Researcher: The target is a bacterial TfoX N-terminal domain-containing protein, possibly just one domain of it: MTAKDFQRIALSLDGVEEGSHMGAVDFRVGGRIFATLASVKQGYGNLMLTPEVQAEFLAERPDLFLPIHGGWGKMGMTYIRLAEADEDSLRGALHSAWKLRMDKNKKSGKSAGRRAGKAAKSR

The starting binder is a nanobody, numbered sequentially like the target: QLQLVESGGGLVQAGGSMRLSCAASGSIDDYFMGWHRQAPGKQRELVAAIFEDTTYYDDSVKGRFTISRDNTKNTVYLQMNSLKVEDTAVYYCARQPIALPGSETYWGQGTQVTVSS

Predicted structure:
Amino acid sequence: MTAKDFQRIALSLDGVEEGSHMGAVDFRVGGRIFATLASVKQGYGNLMLTPEVQAEFLAERPDLFLPIHGGWGKMGMTYIRLAEADEDSLRGALHSAWKLRMDKNKKSGKSAGRRAGKAAKSR
Amino acid sequence: QLQLVESGGGLVQAGGSMRLSCAASGSIDDYFMGWHRQAPGKQRELVAAIFEDTTYYDDSVKGRFTISRDNTKNTVYLQMNSLKVEDTAVYYCARQPIALPGSETYWGQGTQVTVSS
Repeated sequence: MTAKDFQRIALSLDGVEEGSHMGAVDFRVGGRIFATLASVKQGYGNLMLTPEVQAEFLAERPDLFLPIHGGWGKMGMTYIRLAEADEDSLRGALHSAWKLRMDKNKKSGKSAGRRAGKAAKSR
Repeated sequence: QLQLVESGGGLVQAGGSMRLSCAASGSIDDYFMGWHRQAPGKQRELVAAIFEDTTYYDDSVKGRFTISRDNTKNTVYLQMNSLKVEDTAVYYCARQPIALPGSETYWGQGTQVTVSS
């Protein structure tokens, strides 16, 4: 799969908007990031998972997923190897990150999109 | 230019408590904020980290330390309870963009914590 495939699949998910964060393409639902293309030059998509879901993904597909180094990985942020991904695996991974963000947004009581002035009109 | 200024360190008896503060000269929104420590003769290690409502703690401090943040003050805190002699270290605040893994870490100057028996 490619960065275009990652983008297409992310934007197919309900309520998803494309933005940018520090010059890297990101994907948001309810104004909050769940995935990015910040590491695309290294062949990765970036997923914001929980440590628990990350552990499941690493156990099932160690060929496809790896933890992002340092504190990012320890907080559940995960690389997906775009070259090793197919349509179904990439769609499943992006759906999982999206679902986790949706669940966090529900728990925060609907104020999740209120980062005033931070949502860039970046184009 | 971004600056991170740690404060609140000092001498404390074992079993005591201490709160560290890290004041940033700029926004900490959308940043992964962390506390690292370096004990004498050891490598610097991540102790605790925070982004939004997600936190991480090293196993050696879990249940004793609490990281928190106040975005309106651009400040991160580390509440340290039940301190042990092995918690003695220089504590460093760190800021990294959440969306840019592998980007350069911005470090504070550090604050000394000394736990006496």

Where do they meet?

Modeller: All structures and binding outcomes here are computed, not measured. The nanobody's CDR loops cover a largely hydrophobic patch around target Met48, Trp72, Met75 and Met77. Target His21 and Met22 meet CDR1 and CDR3, while target Arg32 and Arg101 form salt bridges with binder Glu52.

Researcher: Call the best design so far the template. What does E52Q+I98A+P101L do to the starting one?

Modeller: It is predicted to bind better and becomes the template. In CDR2, Gln52 trades the salt bridges for a hydrogen bond to the backbone of target Ile33. In CDR3, the small Ala98 gives up isoleucine's packing against target Met48 and Met77, and position 101 moves from target Ile68 and Trp72 to Gln42, Tyr44 and Tyr79. The binder also shifts, so no single mutation can take the credit.

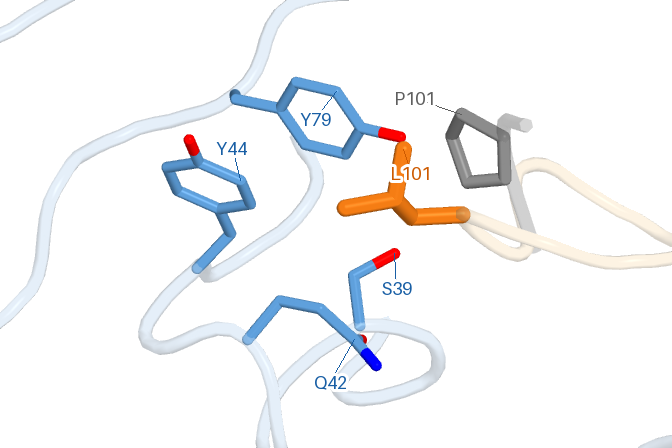
P101L, with the old binder overlaid on the new pose, the old side chain gray, the new one orange, and target Ser39, Gln42, Tyr44 and Tyr79 blue. These views use one predicted model apiece and draw its polar contacts as dashes; a bond that most other predictions lack is treated as absent in the text.

Researcher: How about I50Y+Q52W+L100M?

Modeller: Predicted affinity is far lower, so the template stays. In CDR2, Trp52 lies against target Arg32, Ile33 and Arg101 but lacks glutamine's hydrogen bond, and Tyr50 finds no stable partner. Met100 in CDR3 only grazes target Ala38. Two added aromatic side chains may be too bulky for CDR2.

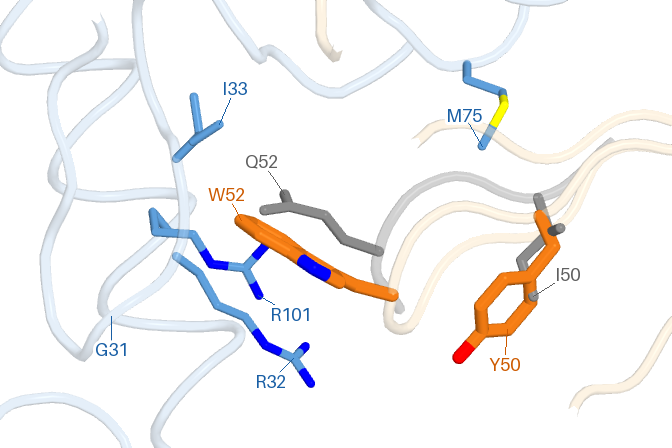
Q52W and I50Y, with target Arg32, Ile33, Met75 and Arg101.

Researcher: And F32L+L100S?

Modeller: This pair is predicted to be beneficial and is carried forward. Leu32 in CDR1 covers target Gly71, Trp72 and Met75, as phenylalanine does, while Ser100 loosens CDR3's contact with target Ala38. Binder Asp53 gains contact with target Arg32, but the contacts don't clearly explain the improvement.

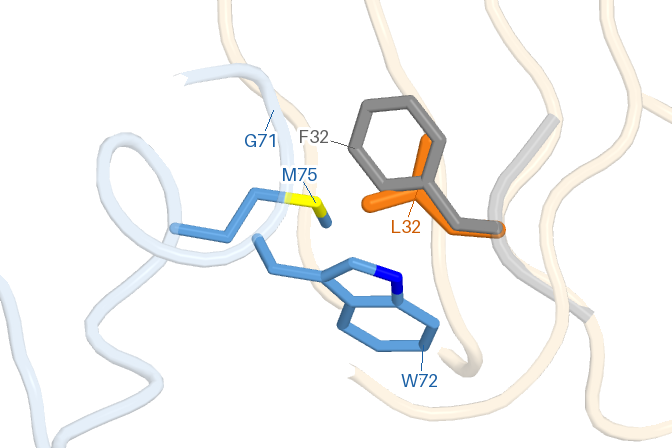
F32L, with target Gly71, Trp72 and Met75.

Researcher: What does Y31H do alone?

Modeller: Predicted affinity is higher, and His31 joins the template. This CDR1 residue only brushes target Met22, whereas tyrosine rests against both His21 and Met22. Meanwhile, binder Pro97 gains target Met22, and binder Leu101 exchanges target Tyr79 for Ala38 and Asn46. The smaller ring may give CDR3 room to settle.

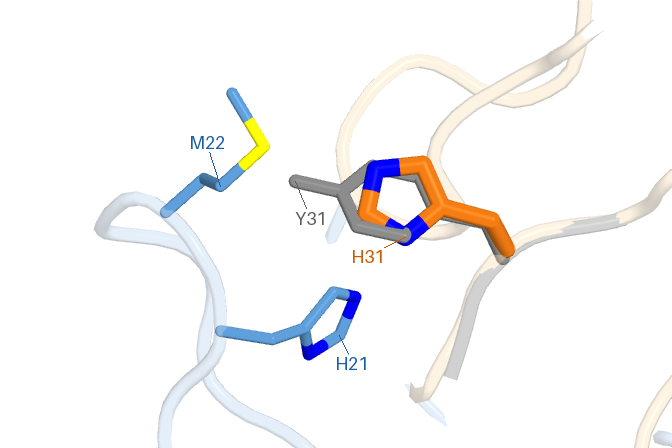
Y31H beside target His21 and Met22.

Researcher: And Q96A?

Modeller: It is predicted to bind worse and is dropped. Both side chains at this CDR3 position touch target Trp72, but with alanine, binder Ala98 loses that tryptophan and binder Thr54 loses target Met48. Glutamine's length may help support the surrounding interface.

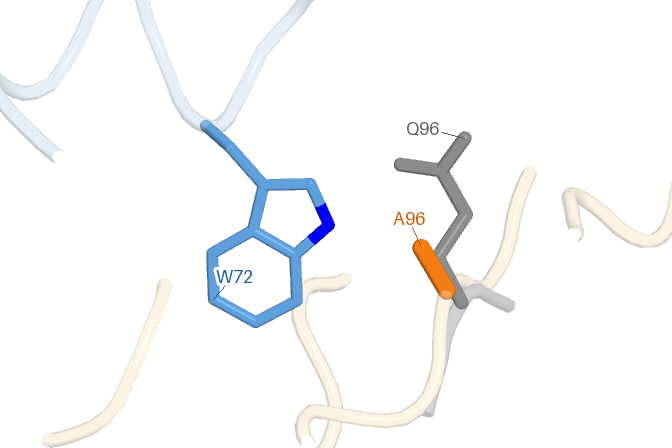
Q96A beside target Trp72.

Researcher: What happens with D30Q+I50V+A99Y?

Modeller: The candidate is predicted to bind far worse, leaving the template unchanged. Neutral Gln30 in CDR1 loses aspartate's salt bridge to target Arg28, and Val50 has no lasting target contact. In CDR3, Tyr99 abandons alanine's backbone hydrogen bond to target His21 and reaches target Ile33, Thr36, Ala38, Met48 and Trp72. Binder Leu101 loses target Ala38 and Asn46, suggesting that the large ring displaces useful contacts.

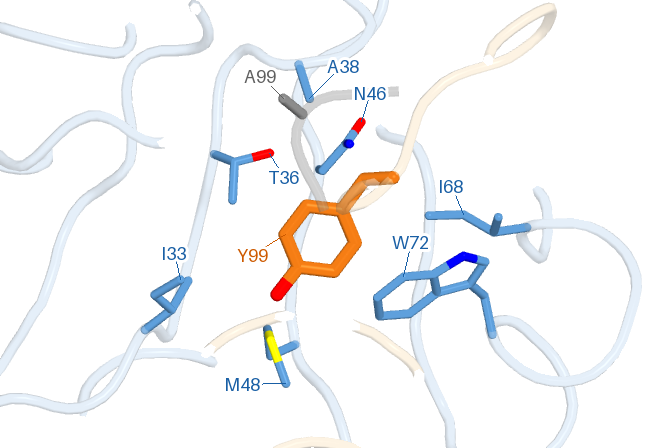
A99Y, with the old binder overlaid on the new pose, among target Ile33, Thr36, Ala38, Met48 and Trp72.

Researcher: How does D53L+T54A fare?

Modeller: It is predicted to be strongly deleterious and is not kept. In CDR2, Asp53 forms salt bridges with target Arg32, Arg101 and Lys104, and Thr54 hydrogen-bonds to that lysine while touching target Met48 and Met75. Leu53 stays near the basic cluster but cannot pair with its charges, and Ala54 makes only faint contact. The lost polar interactions probably matter.

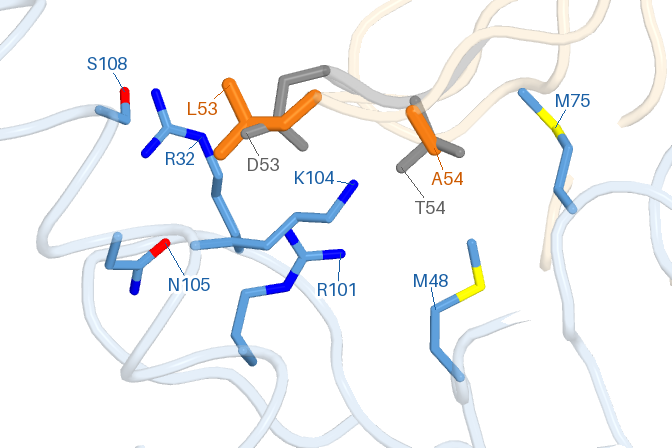
D53L and T54A, with target Arg32, Met48, Met75, Arg101 and Lys104.

Researcher: What about A49R+P97I+G102L?

Modeller: Predicted affinity is much lower, so the template holds. Arg49 in CDR2 reaches target Gly71, where alanine skims Met75. In CDR3, Ile97 keeps proline's contact with target Met22, and position 102 swaps a faint contact with target Trp72 for one with Gln42. Replacing proline and glycine may distort the loop, and binder Arg69 now approaches target Arg32, a possible repulsion.

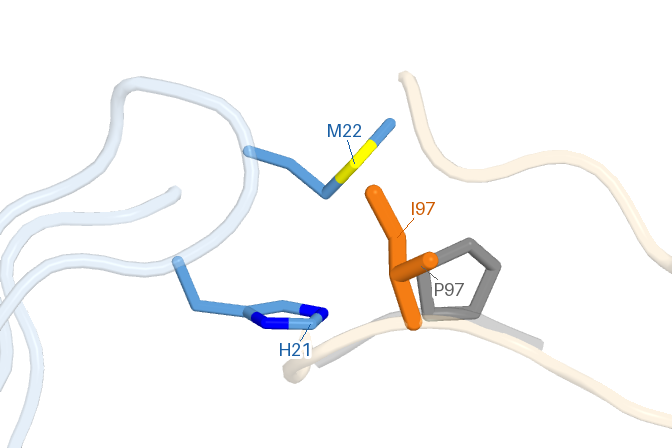
P97I beside target His21 and Met22.

Researcher: And D30Q+Q52L+G102W?

Modeller: This candidate is predicted to bind much worse and is set aside. Gln30 hydrogen-bonds to the target backbone at Gly31 and Ile33 but gives up the bridge to target Arg28. Leu52 cannot make glutamine's side-chain hydrogen bond, and Trp102 adds bulk without a stable partner. Binder Phe51 also loses target Trp72, so the disturbance seems to reach the hydrophobic patch.

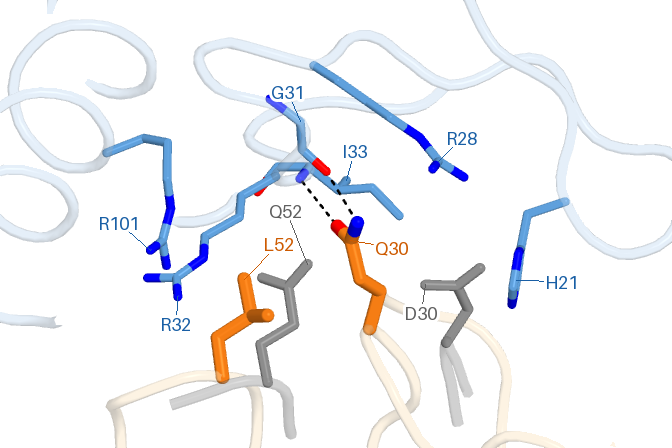
D30Q and Q52L, with target Arg28, Gly31, Arg32 and Ile33.

Researcher: What does L32I+D53G+A98V give?

Modeller: Predicted affinity is lower, and the template stays. Ile32 retains target Trp72 but loses Gly71 and Met75. Gly53 removes the salt bridges to the basic cluster, and Val98 exchanges alanine's packing against target His21 and Trp72 for glancing contacts elsewhere. Any of these losses could contribute.

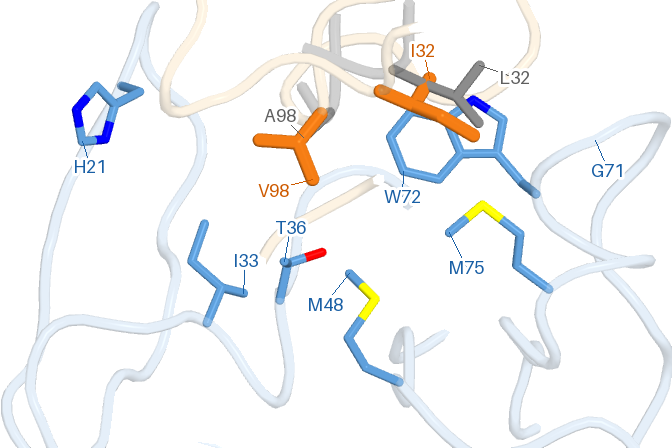
L32I and A98V, with target His21, Gly71, Trp72 and Met75.

Researcher: How about D30S+D53Y+L101S?

Modeller: The combination is predicted to be highly deleterious and is discarded. Both aspartates' salt bridges disappear, although Tyr53 hydrogen-bonds to target Arg32. Ser101 hydrogen-bonds to target Gln42 and touches Tyr79, replacing leucine's packing against target Ala38, Asn46, Trp72 and Met77. The new bonds apparently cannot offset the lost charge pairing and hydrophobic contact.

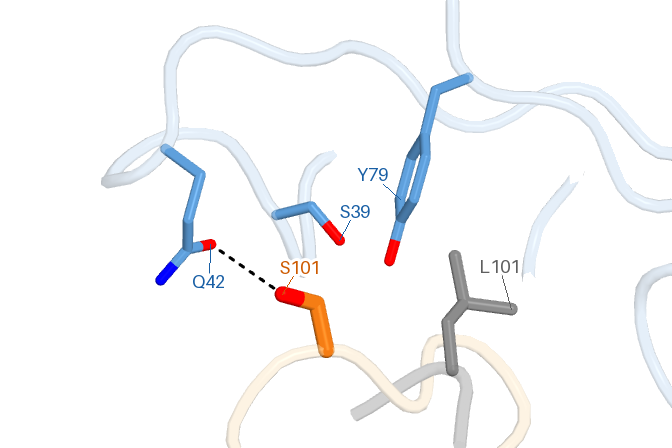
L101S, with the old binder overlaid on the new pose, near target Ser39, Gln42 and Tyr79.

Researcher: And F51Y?

Modeller: It is predicted to bind far worse, so Phe51 stays in CDR2. Tyrosine still meets target Trp72 and Met75 but trades Ile33 for Met48. Beside it, binder Gln52 loses its hydrogen bond to target Ile33, and binder Asp53 loses packing against target Arg32. Accommodating an added hydroxyl in these nonpolar surroundings may pull the loop out of place.

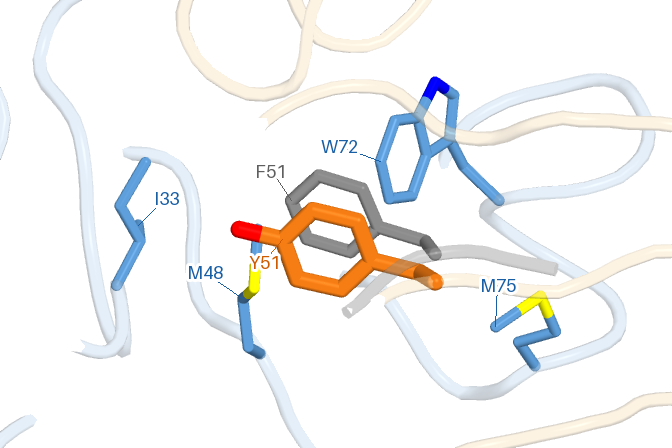
F51Y among target Ile33, Met48, Trp72 and Met75.

Researcher: What comes of L32F+Q52E+S100L?

Modeller: It is predicted to bind better and becomes the template. All three positions regain their starting residues, and the binder repositions. Phe32 keeps target Trp72 and exchanges Gly71 and Met75 for Met48 and Met77. Glu52 replaces glutamine's hydrogen bond with salt bridges to target Arg32, Arg101 and Lys104. Leu100 rests on target His21 and Met22, where serine has no stable partner. The opposite mutations belong to earlier favored candidates, so their value probably depends on the residues around them.

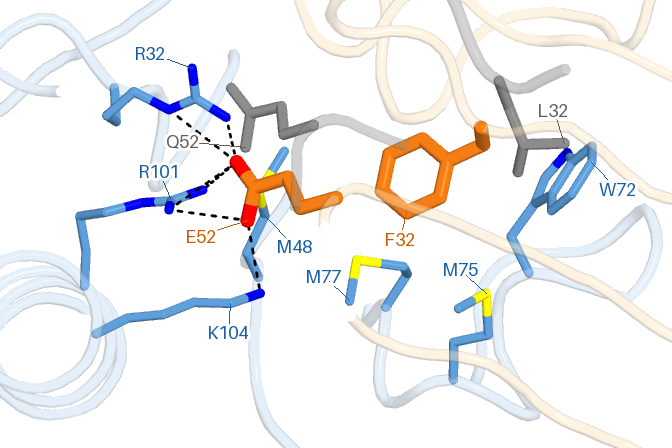
L32F and Q52E, with target Arg32, Met48, Trp72, Met77, Arg101 and Lys104.

Researcher: And D53Q+Y56F?

Modeller: This pair is predicted to be neutral, and the template is retained. Asp53 now only grazes target Lys104, so little seems lost when Gln53 finds no partner. Phe56, also in CDR2, lies against target Lys74 as tyrosine does, suggesting that the hydroxyl is dispensable.

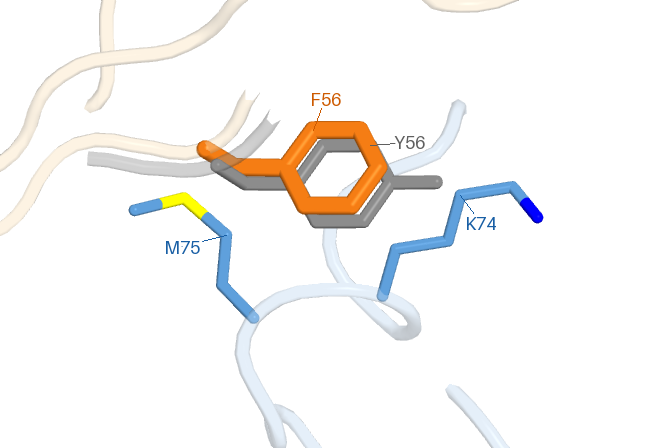
Y56F beside target Lys74 and Met75.

Researcher: What about E52D+T54F+S103T?

Modeller: Predicted affinity is far lower, and none is kept. The shorter Asp52 bridges only to target Arg32, losing Arg101 and Lys104. Phe54 extends beyond threonine's partner, target Met75, to Met48, Met77 and Lys104, while Thr103 in CDR3 loses serine's faint contacts. The acid's reach may matter, but the binder adopts a different pose, which obscures individual effects.

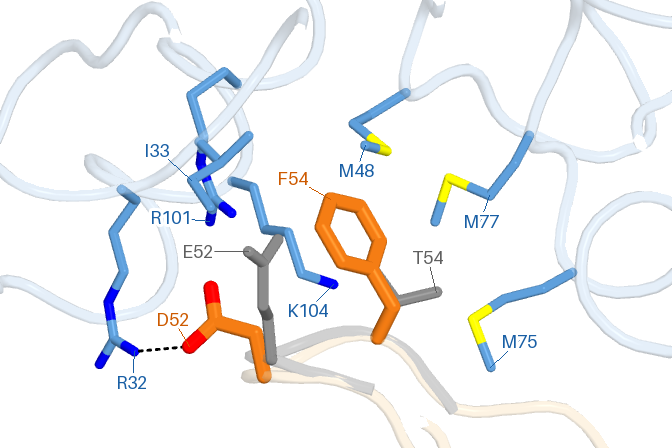
E52D and T54F, with the old binder overlaid on the new pose, near target Arg32, Met48, Met75, Arg101 and Lys104.

Researcher: How does Y56I+Q96S compare?

Modeller: It is predicted to be deleterious, so the template stands. Ile56 keeps target Lys74 and adds Met75, and Ser96 still touches target Trp72. However, binder Leu101 loses its backbone hydrogen bond to target Thr36 and its packing against Asn46. As with Q96A, shortening residue 96 may act indirectly.

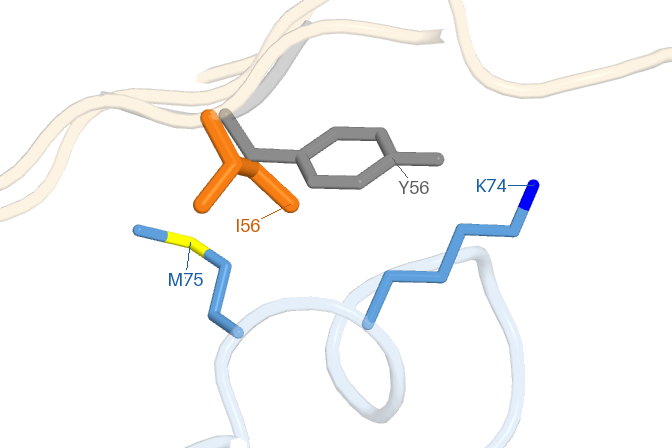
Y56I beside target Lys74 and Met75.

Researcher: And F32L+T54S+L101I?

Modeller: The candidate is predicted to bind worse and is not adopted. Leu32 trades target Met48 and Met77 for Gly71 and Met75, and Ser54 loosens contact with target Met75. Ile101 makes a backbone hydrogen bond to target Ser39 but loses leucine's bonds to Thr36 and Asn46, along with its packing against target Met48 and Met77. Branching nearer the backbone may fit this spot poorly.

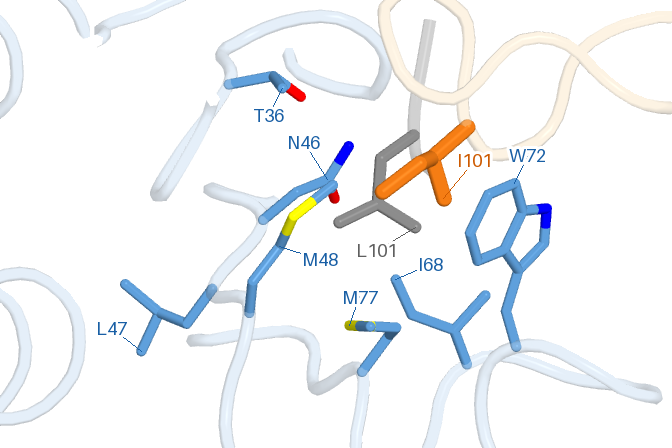
L101I among target Thr36, Asn46, Met48, Ile68, Trp72 and Met77.

Researcher: Which design is best overall?

Modeller: The template reached through L32F+Q52E+S100L, which is predicted to bind far better than the start. Its net mutations are Y31H+I98A+P101L: QLQLVESGGGLVQAGGSMRLSCAASGSIDDHFMGWHRQAPGKQRELVAAIFEDTTYYDDSVKGRFTISRDNTKNTVYLQMNSLKVEDTAVYYCARQPAALLGSETYWGQGTQVTVSS

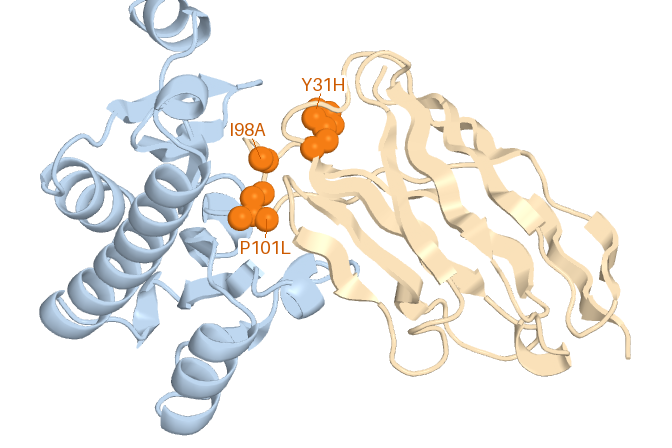
The final complex, with the target pale blue, the binder pale orange, and the side chains that differ from the start as orange spheres.

Researcher: What does this target want from a binder?

Modeller: The predictions favor hydrophobic cover for target Met48, Trp72, Met75 and Met77, supplied by binder Phe32, Phe51 and Leu101. Binder Gln96 also meets the tryptophan, Leu100 covers target His21 and Met22, and an aromatic ring at binder position 56 lies along target Lys74. The CDR3 backbone at 101 and 102 hydrogen-bonds to target Thr36, Ser39, Asn46 and Tyr79, while framework His36 and Leu46 engage the target loop at Gly70 and Gly71.

They also favor an acid in CDR2 that reaches target Arg32, Arg101 and Lys104: Glu52 in the final pose, or Asp53 in the earlier one. Binder Asp30 adds another salt bridge, and histidine is preferred to tyrosine at binder position 31.

Single mutations argue against Tyr51 and Ala96 in the binder. Combined mutations argue, less specifically, against removing engaged acids, adding bulk at 99 or 102, and replacing Leu101 with serine or isoleucine.